Designing a nanobody against a Winogradskyella YwqK family antitoxin

This site asks a binder to cover aromatic and aliphatic side chains, pair with exposed backbone and accommodate nearby charges, all on one surface of strands and loops. The target was a YwqK family antitoxin from a Winogradskyella toxin-antitoxin system, possibly a single domain of it. The structures and all effects on binding described here were computed, not measured.

Target sequence: MKKQLTLIVILLINLMVFGQSQDEKAPEGKIKDHKGYNDAGKLIAEGKIDEGYHKYGKWVYYHYSGVKSQEETYKNWVCVGERKRYFENGKLKEYLLYDDEGNLKECKRYYSNGQLRLESATDGQFDDWNPYFDGTVIMYHENGALMMVGQMEDKKCKGDWVYYNDDGTIKETVDKTGEYFYDD

Starting nanobody: QVQLQESGGGLVQAGGSLRLSCAASGRTDSIYEIGWFRQAPGTEREFVAAIEIPDVVMYYADSVKGRFTISIDKAKNTVYLQMNSLKPEDTAVYYCAAKLRYNTAEVYDYWGQGTQVTVSS

The two are predicted to dock like this:
């Protein structure tokens, strides 16, 4: 709620600051290539920007090694669609899905061997760049076996959370109502 | 609730150097990028350079590449713009601005008051 009000004010202020004779949706002739470098001079980020210096279209980021580290898409000043982060070995590390308004809807995270580690819907908000999970949260062991299933509502755990051993047997069931869930 | 304060502007002859500072205070743990912009009278504000944190990524406008260097002292929450080989066309008010970490728009949320740089022939 406060973040939504801040977004509206920020957008209005930026339009006032950059709102000289320009369209809100910048014409293609005013879109520029934009590249970011680390302190060693290696290319770390590349994409396009509009005249208001907002990211535009597809953006790609690289690990220090030159291996792709992240890709995302910007439309109307917000991240939309898929945002993917990669391990140094090139395998998917994190998958985020945004709606057309820039709200985060879904999060998946992986082990470096490519196995799904965590999946959940999200409520569109972040706490220090970590999503608030919503609805069913599922985690898996590194061998792909179910590790944990629980429910999130209103940024907190709801009801019983079931934990499993890596052989599929139940390890414990815990009522976590009112507790926070953290994925490190 | 971020505040930005520029300093280091002044008068310098062409070919000279200046170092601008942008000190950040308040909720600085929420900043993920600080950028420098400049505006001369009768012109549109233009991008100069930016630095993303905590994984340092630096961006430069073509007009300043090789002459200007952006850096950060994380302990002091201060971003620097080292401006070398200054030209009369670099004369402008320089502003720093910050982008915050959100799942919302990629916009500069906070702006400093600006510092004047004047490069004489």
């Amino acid at each position: 709620m406060k973040k939504q009000l801040t977004l509206i004010v920020i957008l209005l202020i930026n339009l006032m600051v950059f709102g000289q004779s320009q369209d809100e949706k910048a014409p293609e002739g005013k879109i520029k290539d934009h590249k970011g470098y680390n302190d060693a001079g290696k290319l770390i980020a590349e994409g396009k920007i509009d005249e208001g210096y907002h990211k535009y279209g597809k953006w790609v980021y690289y690990h220090y090694s030159g291996v792709k580290s992240q890709e995302e898409t910007y439309k109307n000043w917000v991240c939309v669609g898929e945002r993917k982060r990669y391990f140094e070995n090139g395998k998917l590390k994190e998958y985020l899905l945004y709606d057309d308004e820039g709200n985060l809807k879904e999060c998946k995270r992986y082990y470096s061997n490519g196995q799904l580690r965590l999946e959940s819907a999200t409520d569109g908000q972040f706490d220090d760049w970590n999503p608030y999970f919503d609805g069913t949260v599922i985690m898996y062991h590194e061998n792909g076996a179910l590790m944990m299933v629980g429910q999130m509502e209103d940024k907190k755990c709801k009801g019983d959370w079931v934990y499993y051993n890596d052989d599929g047997t139940i390890k414990e069931t815990v009522d976590k109502t009112g507790e926070y869930f953290y994925d490190d | 609730q971020v505040q930005l304060q520029e300093s280091g502007g002044g008068l310098v002859q062409a070919g000279g150097s200046l170092r601008l500072s942008c000190a950040a205070s308040g909720r600085t743990d929420s900043i993920y990028e600080i950028g420098w912009f400049r505006q001369a009278p009768g012109t549109e504000r233009e991008f100069v350079a930016a630095i993303e944190i905590p994984d340092v990524v630096m961006y430069y406008a073509d007009s300043v590449k090789g002459r200007f260097t952006i850096s950060i002292d994380k302990a002091k929450n201060t971003v620097y713009l080292q401006m070398n080989s200054l030209k009369p066309e670099d004369t402008a008010v320089y502003y720093c601005a910050a982008k915050l970490r959100y799942n919302t728009a990629e916009v500069y949320d906070y702006w400093g008051q600006g510092t004047q740089v004047t490069v004489s022939s």

Numbering runs sequentially along each chain rather than following an antibody scheme. Every edit was in the nanobody, and each variant was built from and compared with the best design so far, called the template.

1. Val57Ser ranked far lower than the starting design. In CDR2, the valine had rested against the target's Gly36 and Ile44; with serine, the nanobody could not be placed reliably. A glycine leaves a strand's surface open for a neighbour to fill, and a small polar side chain probably covered this greasy spot poorly.

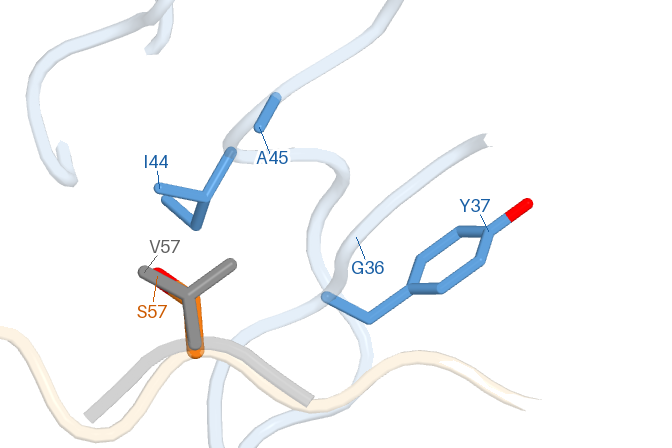
Val57Ser laid onto the template's pose near target Gly36, Tyr37, Ile44 and Ala45, with the old side chain gray, the new one orange and target residues blue. Throughout, dashed lines are the polar contacts of just the one model drawn; the discussion ignores those that don't recur across predictions.

2. Tyr59Gln+Thr104Trp also ranked far lower and gave no dependable pose. Tyr59 of CDR2 had lain across the target's His34, Lys35, Gly36, Ala45 and Trp59, whereas Thr104 of CDR3 only grazed target Val78. Losing the broad ring seems the likelier cause, but the bulky tryptophan may have contributed.

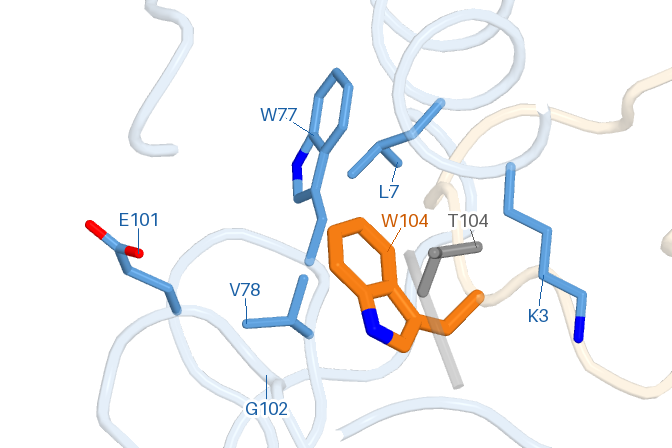
Thr104Trp laid onto the template's pose, with target residues including Trp77, Val78, Glu101 and Gly102.

3. With Val57Trp+Thr104Phe, the ranking fell far below the template's, and the binding mode was uncertain. Tryptophan is hydrophobic, but may have been too large for valine's place beside target Gly36 and Ile44. Its effect could not be separated from that of the new ring at 104.

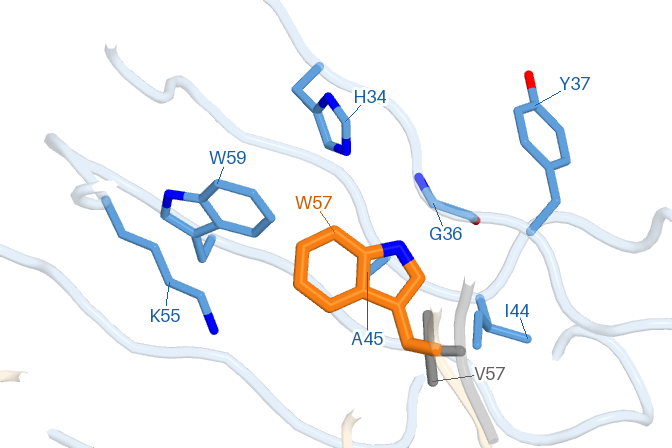
Val57Trp among target residues including Gly36, Ile44, Ala45 and Trp59.

4. Thr104Arg ranked higher and became the template. Where threonine had hardly reached target Val78, arginine lay against Val78 and Gly102 and hydrogen-bonded to the backbone of Glu101. Its long stem and hydrogen-donating tip apparently suited a target loop that threonine was too short to use.

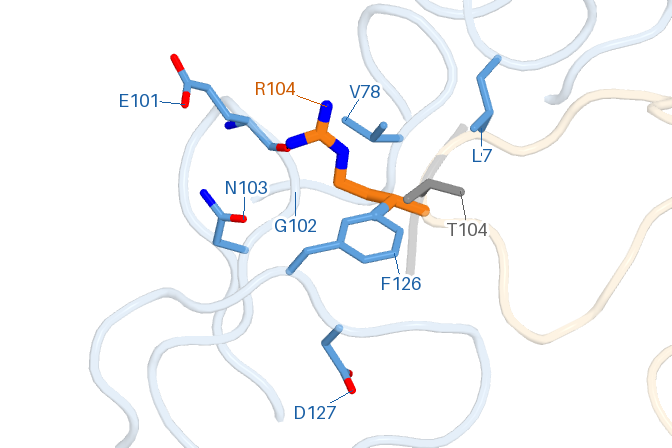
Thr104Arg with target residues including Val78, Glu101, Gly102 and Phe126.

5. Tyr59Leu+Asn103Leu ranked far lower, with no trustworthy placement. The nanobody's Asn103, in CDR3, had only brushed target Phe126 and Asp128 in this template, so more contact was at stake at 59. Leucine keeps hydrophobicity but lacks a flat face to spread from target His34 to Trp59, which may explain the drop, though neither edit was tested alone.

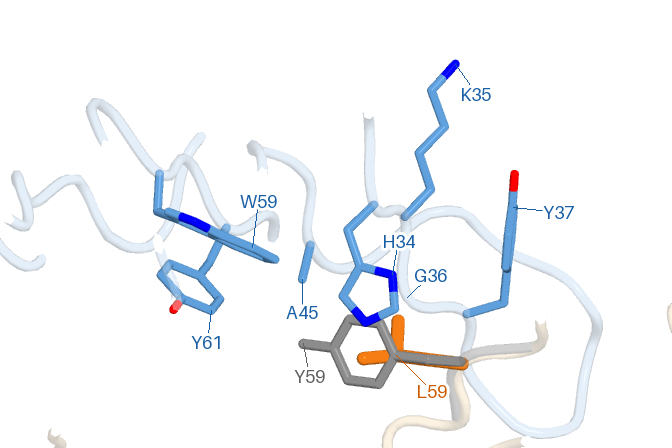
Tyr59Leu laid onto the template's pose, with target residues including His34, Gly36, Ala45 and Trp59.

6. A higher ranking came with Val56Asp+Tyr108Met, and both edits were carried forward. Position 56 in CDR2 stayed at the fringe of target Tyr37 and Asn38. In CDR3, methionine settled against target Tyr53, which the tyrosine had only skimmed in the template. Elsewhere, the nanobody's Glu33 gained a hydrogen bond and packing with Tyr53, and its Tyr102 met target Asp127, while its Val107 left target His54. A flexible side chain may have improved the fit around Tyr53, but the credit belongs to the pair.

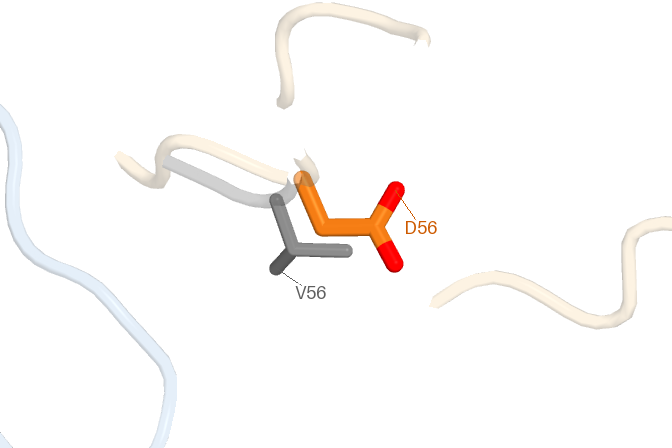
Val56Asp, with no target residue close enough to be drawn.

7. Tyr59Ile+Arg104Lys ranked far lower, and no convincing complex emerged. Arg104 had been touching target Gly102 and hydrogen-bonding to target Asn103 and the Glu101 backbone. Lysine keeps the charge but offers fewer hydrogen-bonding geometries, and isoleucine removed the ring at 59. Either change could have been responsible.

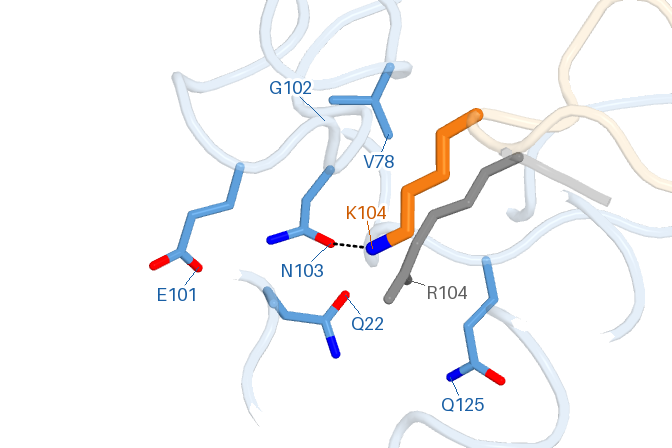
Arg104Lys with target residues including Val78, Glu101, Gly102 and Asn103.

8. Met58Ile+Arg101Lys left the design ranked far lower. Isoleucine in CDR2 kept the backbone hydrogen bond to target Tyr37 but lost methionine's contact with Asn38 and Asp39. In CDR3, arginine had lain against target Trp129, while lysine merely approached Asp128. Branching near the backbone at 58 and losing the flat guanidinium at 101 both plausibly cost packing. A new hydrogen bond from the nanobody's Glu106 to target Tyr74 and relief of a like-charge pairing did not compensate.

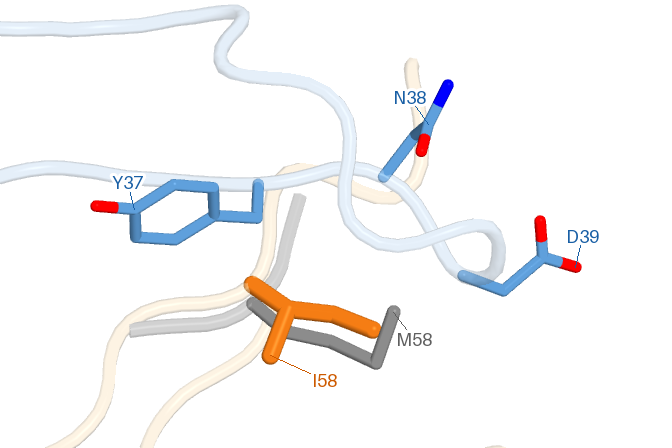
Met58Ile beside target Tyr37, Asn38 and Asp39.

9. Glu33Ala+Asp55Asn ranked far lower as well. Glu33 of CDR1 had both hydrogen-bonded to and rested against target Tyr53, whereas alanine made no lasting contact. Position 55 in CDR2 remained marginal to target Tyr64. The lost glutamate is therefore the more visible explanation, even though the nanobody's Ala50 gained contact with Tyr53.

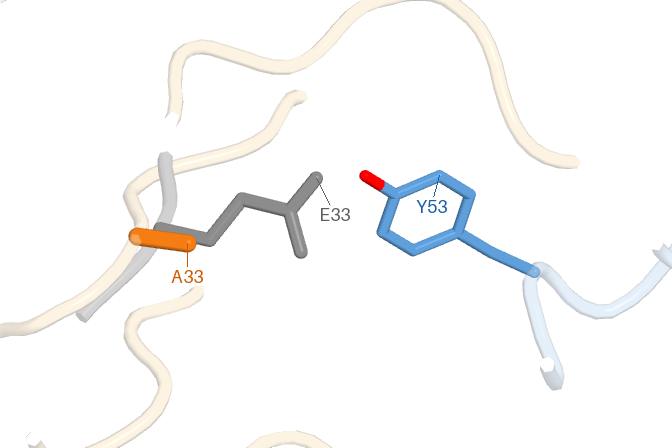
Glu33Ala beside target Tyr53.

10. The Tyr32Asn+Met58Leu variant ranked higher and took over as the template. Tyr32 in CDR1 had made only glancing contact with target Lys55 and Trp129; asparagine hydrogen-bonded to Asp128 and sat against Trp129. Leucine kept the backbone bond to target Tyr37 and contact with Asp39, though not Asn38. The nanobody's Arg101 also gained a salt bridge to target Asp127. A compact polar residue may have let this acidic loop fit more closely, but neither edit was isolated.

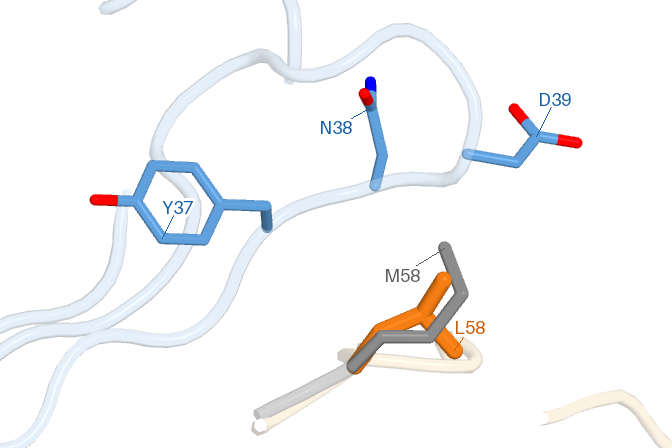
Met58Leu beside target Tyr37, Asn38 and Asp39.

11. Val57Ala+Arg104Thr ranked far lower, leaving the pose unresolved. Alanine offered less surface to target Gly36 and Ile44, and threonine replaced an arginine that now lay against target Gly102 and Phe126. Earlier single edits had favored valine over serine and arginine over threonine, so both changes probably hurt.

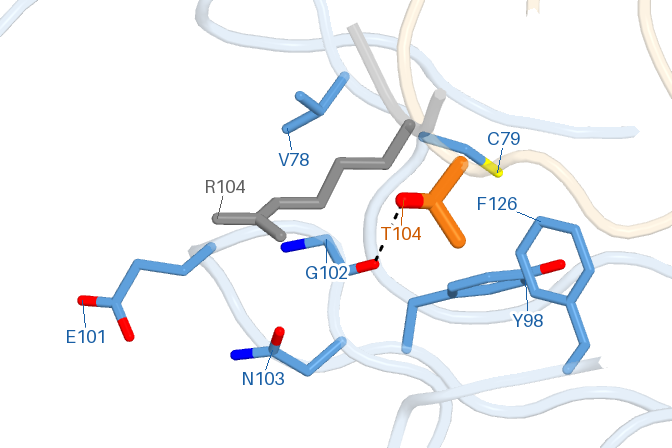
Arg104Thr with target residues including Val78, Glu101, Gly102 and Phe126.

12. Tyr59Gly alone ranked far lower and could not be positioned with confidence. It removed the whole side chain spanning target His34, Lys35, Gly36, Ala45 and Trp59. This isolated the importance of position 59, although glycine may also have loosened the nanobody's backbone.

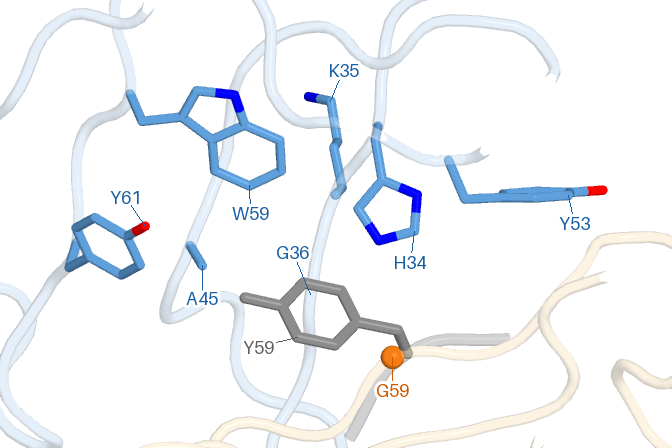
Tyr59Gly with target residues including His34, Lys35, Gly36, Ala45 and Trp59.

13. For Tyr59Val+Tyr102Ile the ranking was again far lower, without a reliable pose. Valine was presumably too small for the patch Tyr59 had covered, and isoleucine replaced a CDR3 ring that had leaned on target Asp127. The pair revealed little about position 102 by itself.

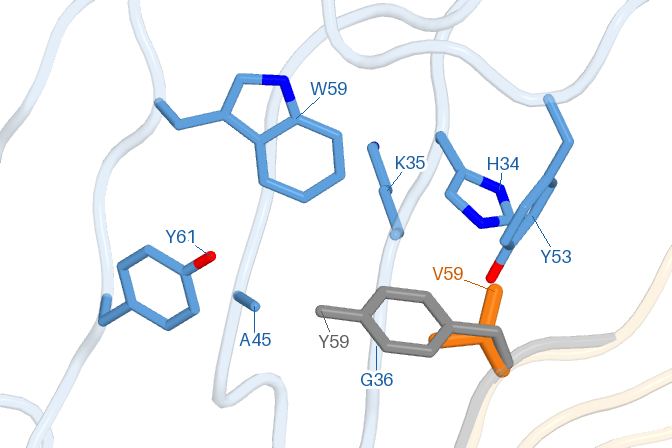
Tyr59Val laid onto the template's pose, with target residues including His34, Gly36, Ala45 and Trp59.

14. Leu58Glu ranked far lower. The backbone bond to target Tyr37 survived, but contact with Asp39 vanished, plausibly because the carboxylates repelled each other. Farther away, the nanobody's Arg101 lost its salt bridge to target Asp127 and its Arg104 left target Gly102, while its Val107 regained target His54. Backbone pairing was evidently not enough.

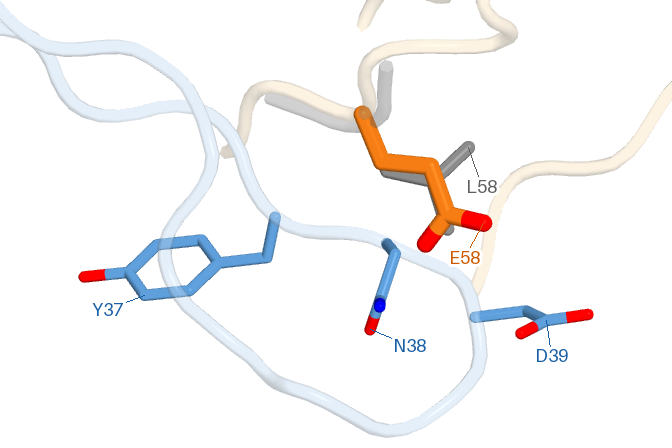
Leu58Glu beside target Tyr37, Asn38 and Asp39.

15. Ile31Arg+Glu33Asp, both in CDR1, ranked far lower. Arginine reached target Trp129, which isoleucine had only brushed, but also came near the positive target Arg83. Aspartate, shorter than glutamate, lost the hydrogen bond and most contact with target Tyr53. The pose shifted, breaking the nanobody's Arg101 salt bridge and bringing its Arg101 and Arg104 near target Lys55 and Arg83, respectively. Repulsion and lost reach may both have contributed.

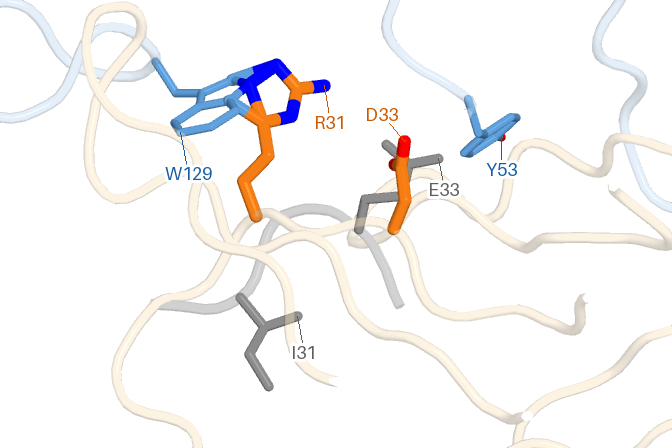
Ile31Arg+Glu33Asp with target Tyr53 and Trp129.

The best design was variant 10, carrying Tyr32Asn+Val56Asp+Met58Leu+Thr104Arg+Tyr108Met. It ranked far higher than the start, with a confidently predicted interface.

Final nanobody: QVQLQESGGGLVQAGGSLRLSCAASGRTDSINEIGWFRQAPGTEREFVAAIEIPDDVLYYADSVKGRFTISIDKAKNTVYLQMNSLKPEDTAVYYCAAKLRYNRAEVMDYWGQGTQVTVSS

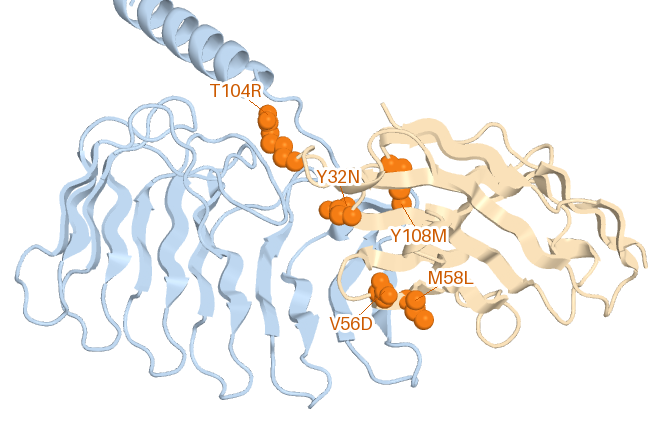
The whole final complex, with the target pale blue, the nanobody pale orange and side chains that differ from the start as orange spheres.

The predictions favor a CDR2 fitted closely to the target's strands: a compact hydrophobic valine at 57 against Gly36 and Ile44, a broad tyrosine at 59, and leucine or methionine at 58, whose backbone pairs with target Tyr37. Around target Tyr53, they favor a full-length Glu33 and a nonpolar surround of Met108 and framework Phe37 and Phe47. The target's Asp127, Asp128 and Trp129 loop suited the nanobody's Asn32 and Arg101, and the loop around target Gly102 suited Arg104. The nanobody's Glu52 salt bridge to target Lys55 and its Glu106 backbone bond to target Trp77 were present at both start and finish, but were never edited.

The predictions argue most directly against serine at 57, stripping the side chain from 59 and placing an acid at 58 beside target Asp39. With less certainty, since these edits came in pairs, they also disfavor other sizes at 57, non-aromatic residues at 59, isoleucine at 58, shortening Glu33, swapping either interface arginine for lysine and adding positive charge near target Arg83.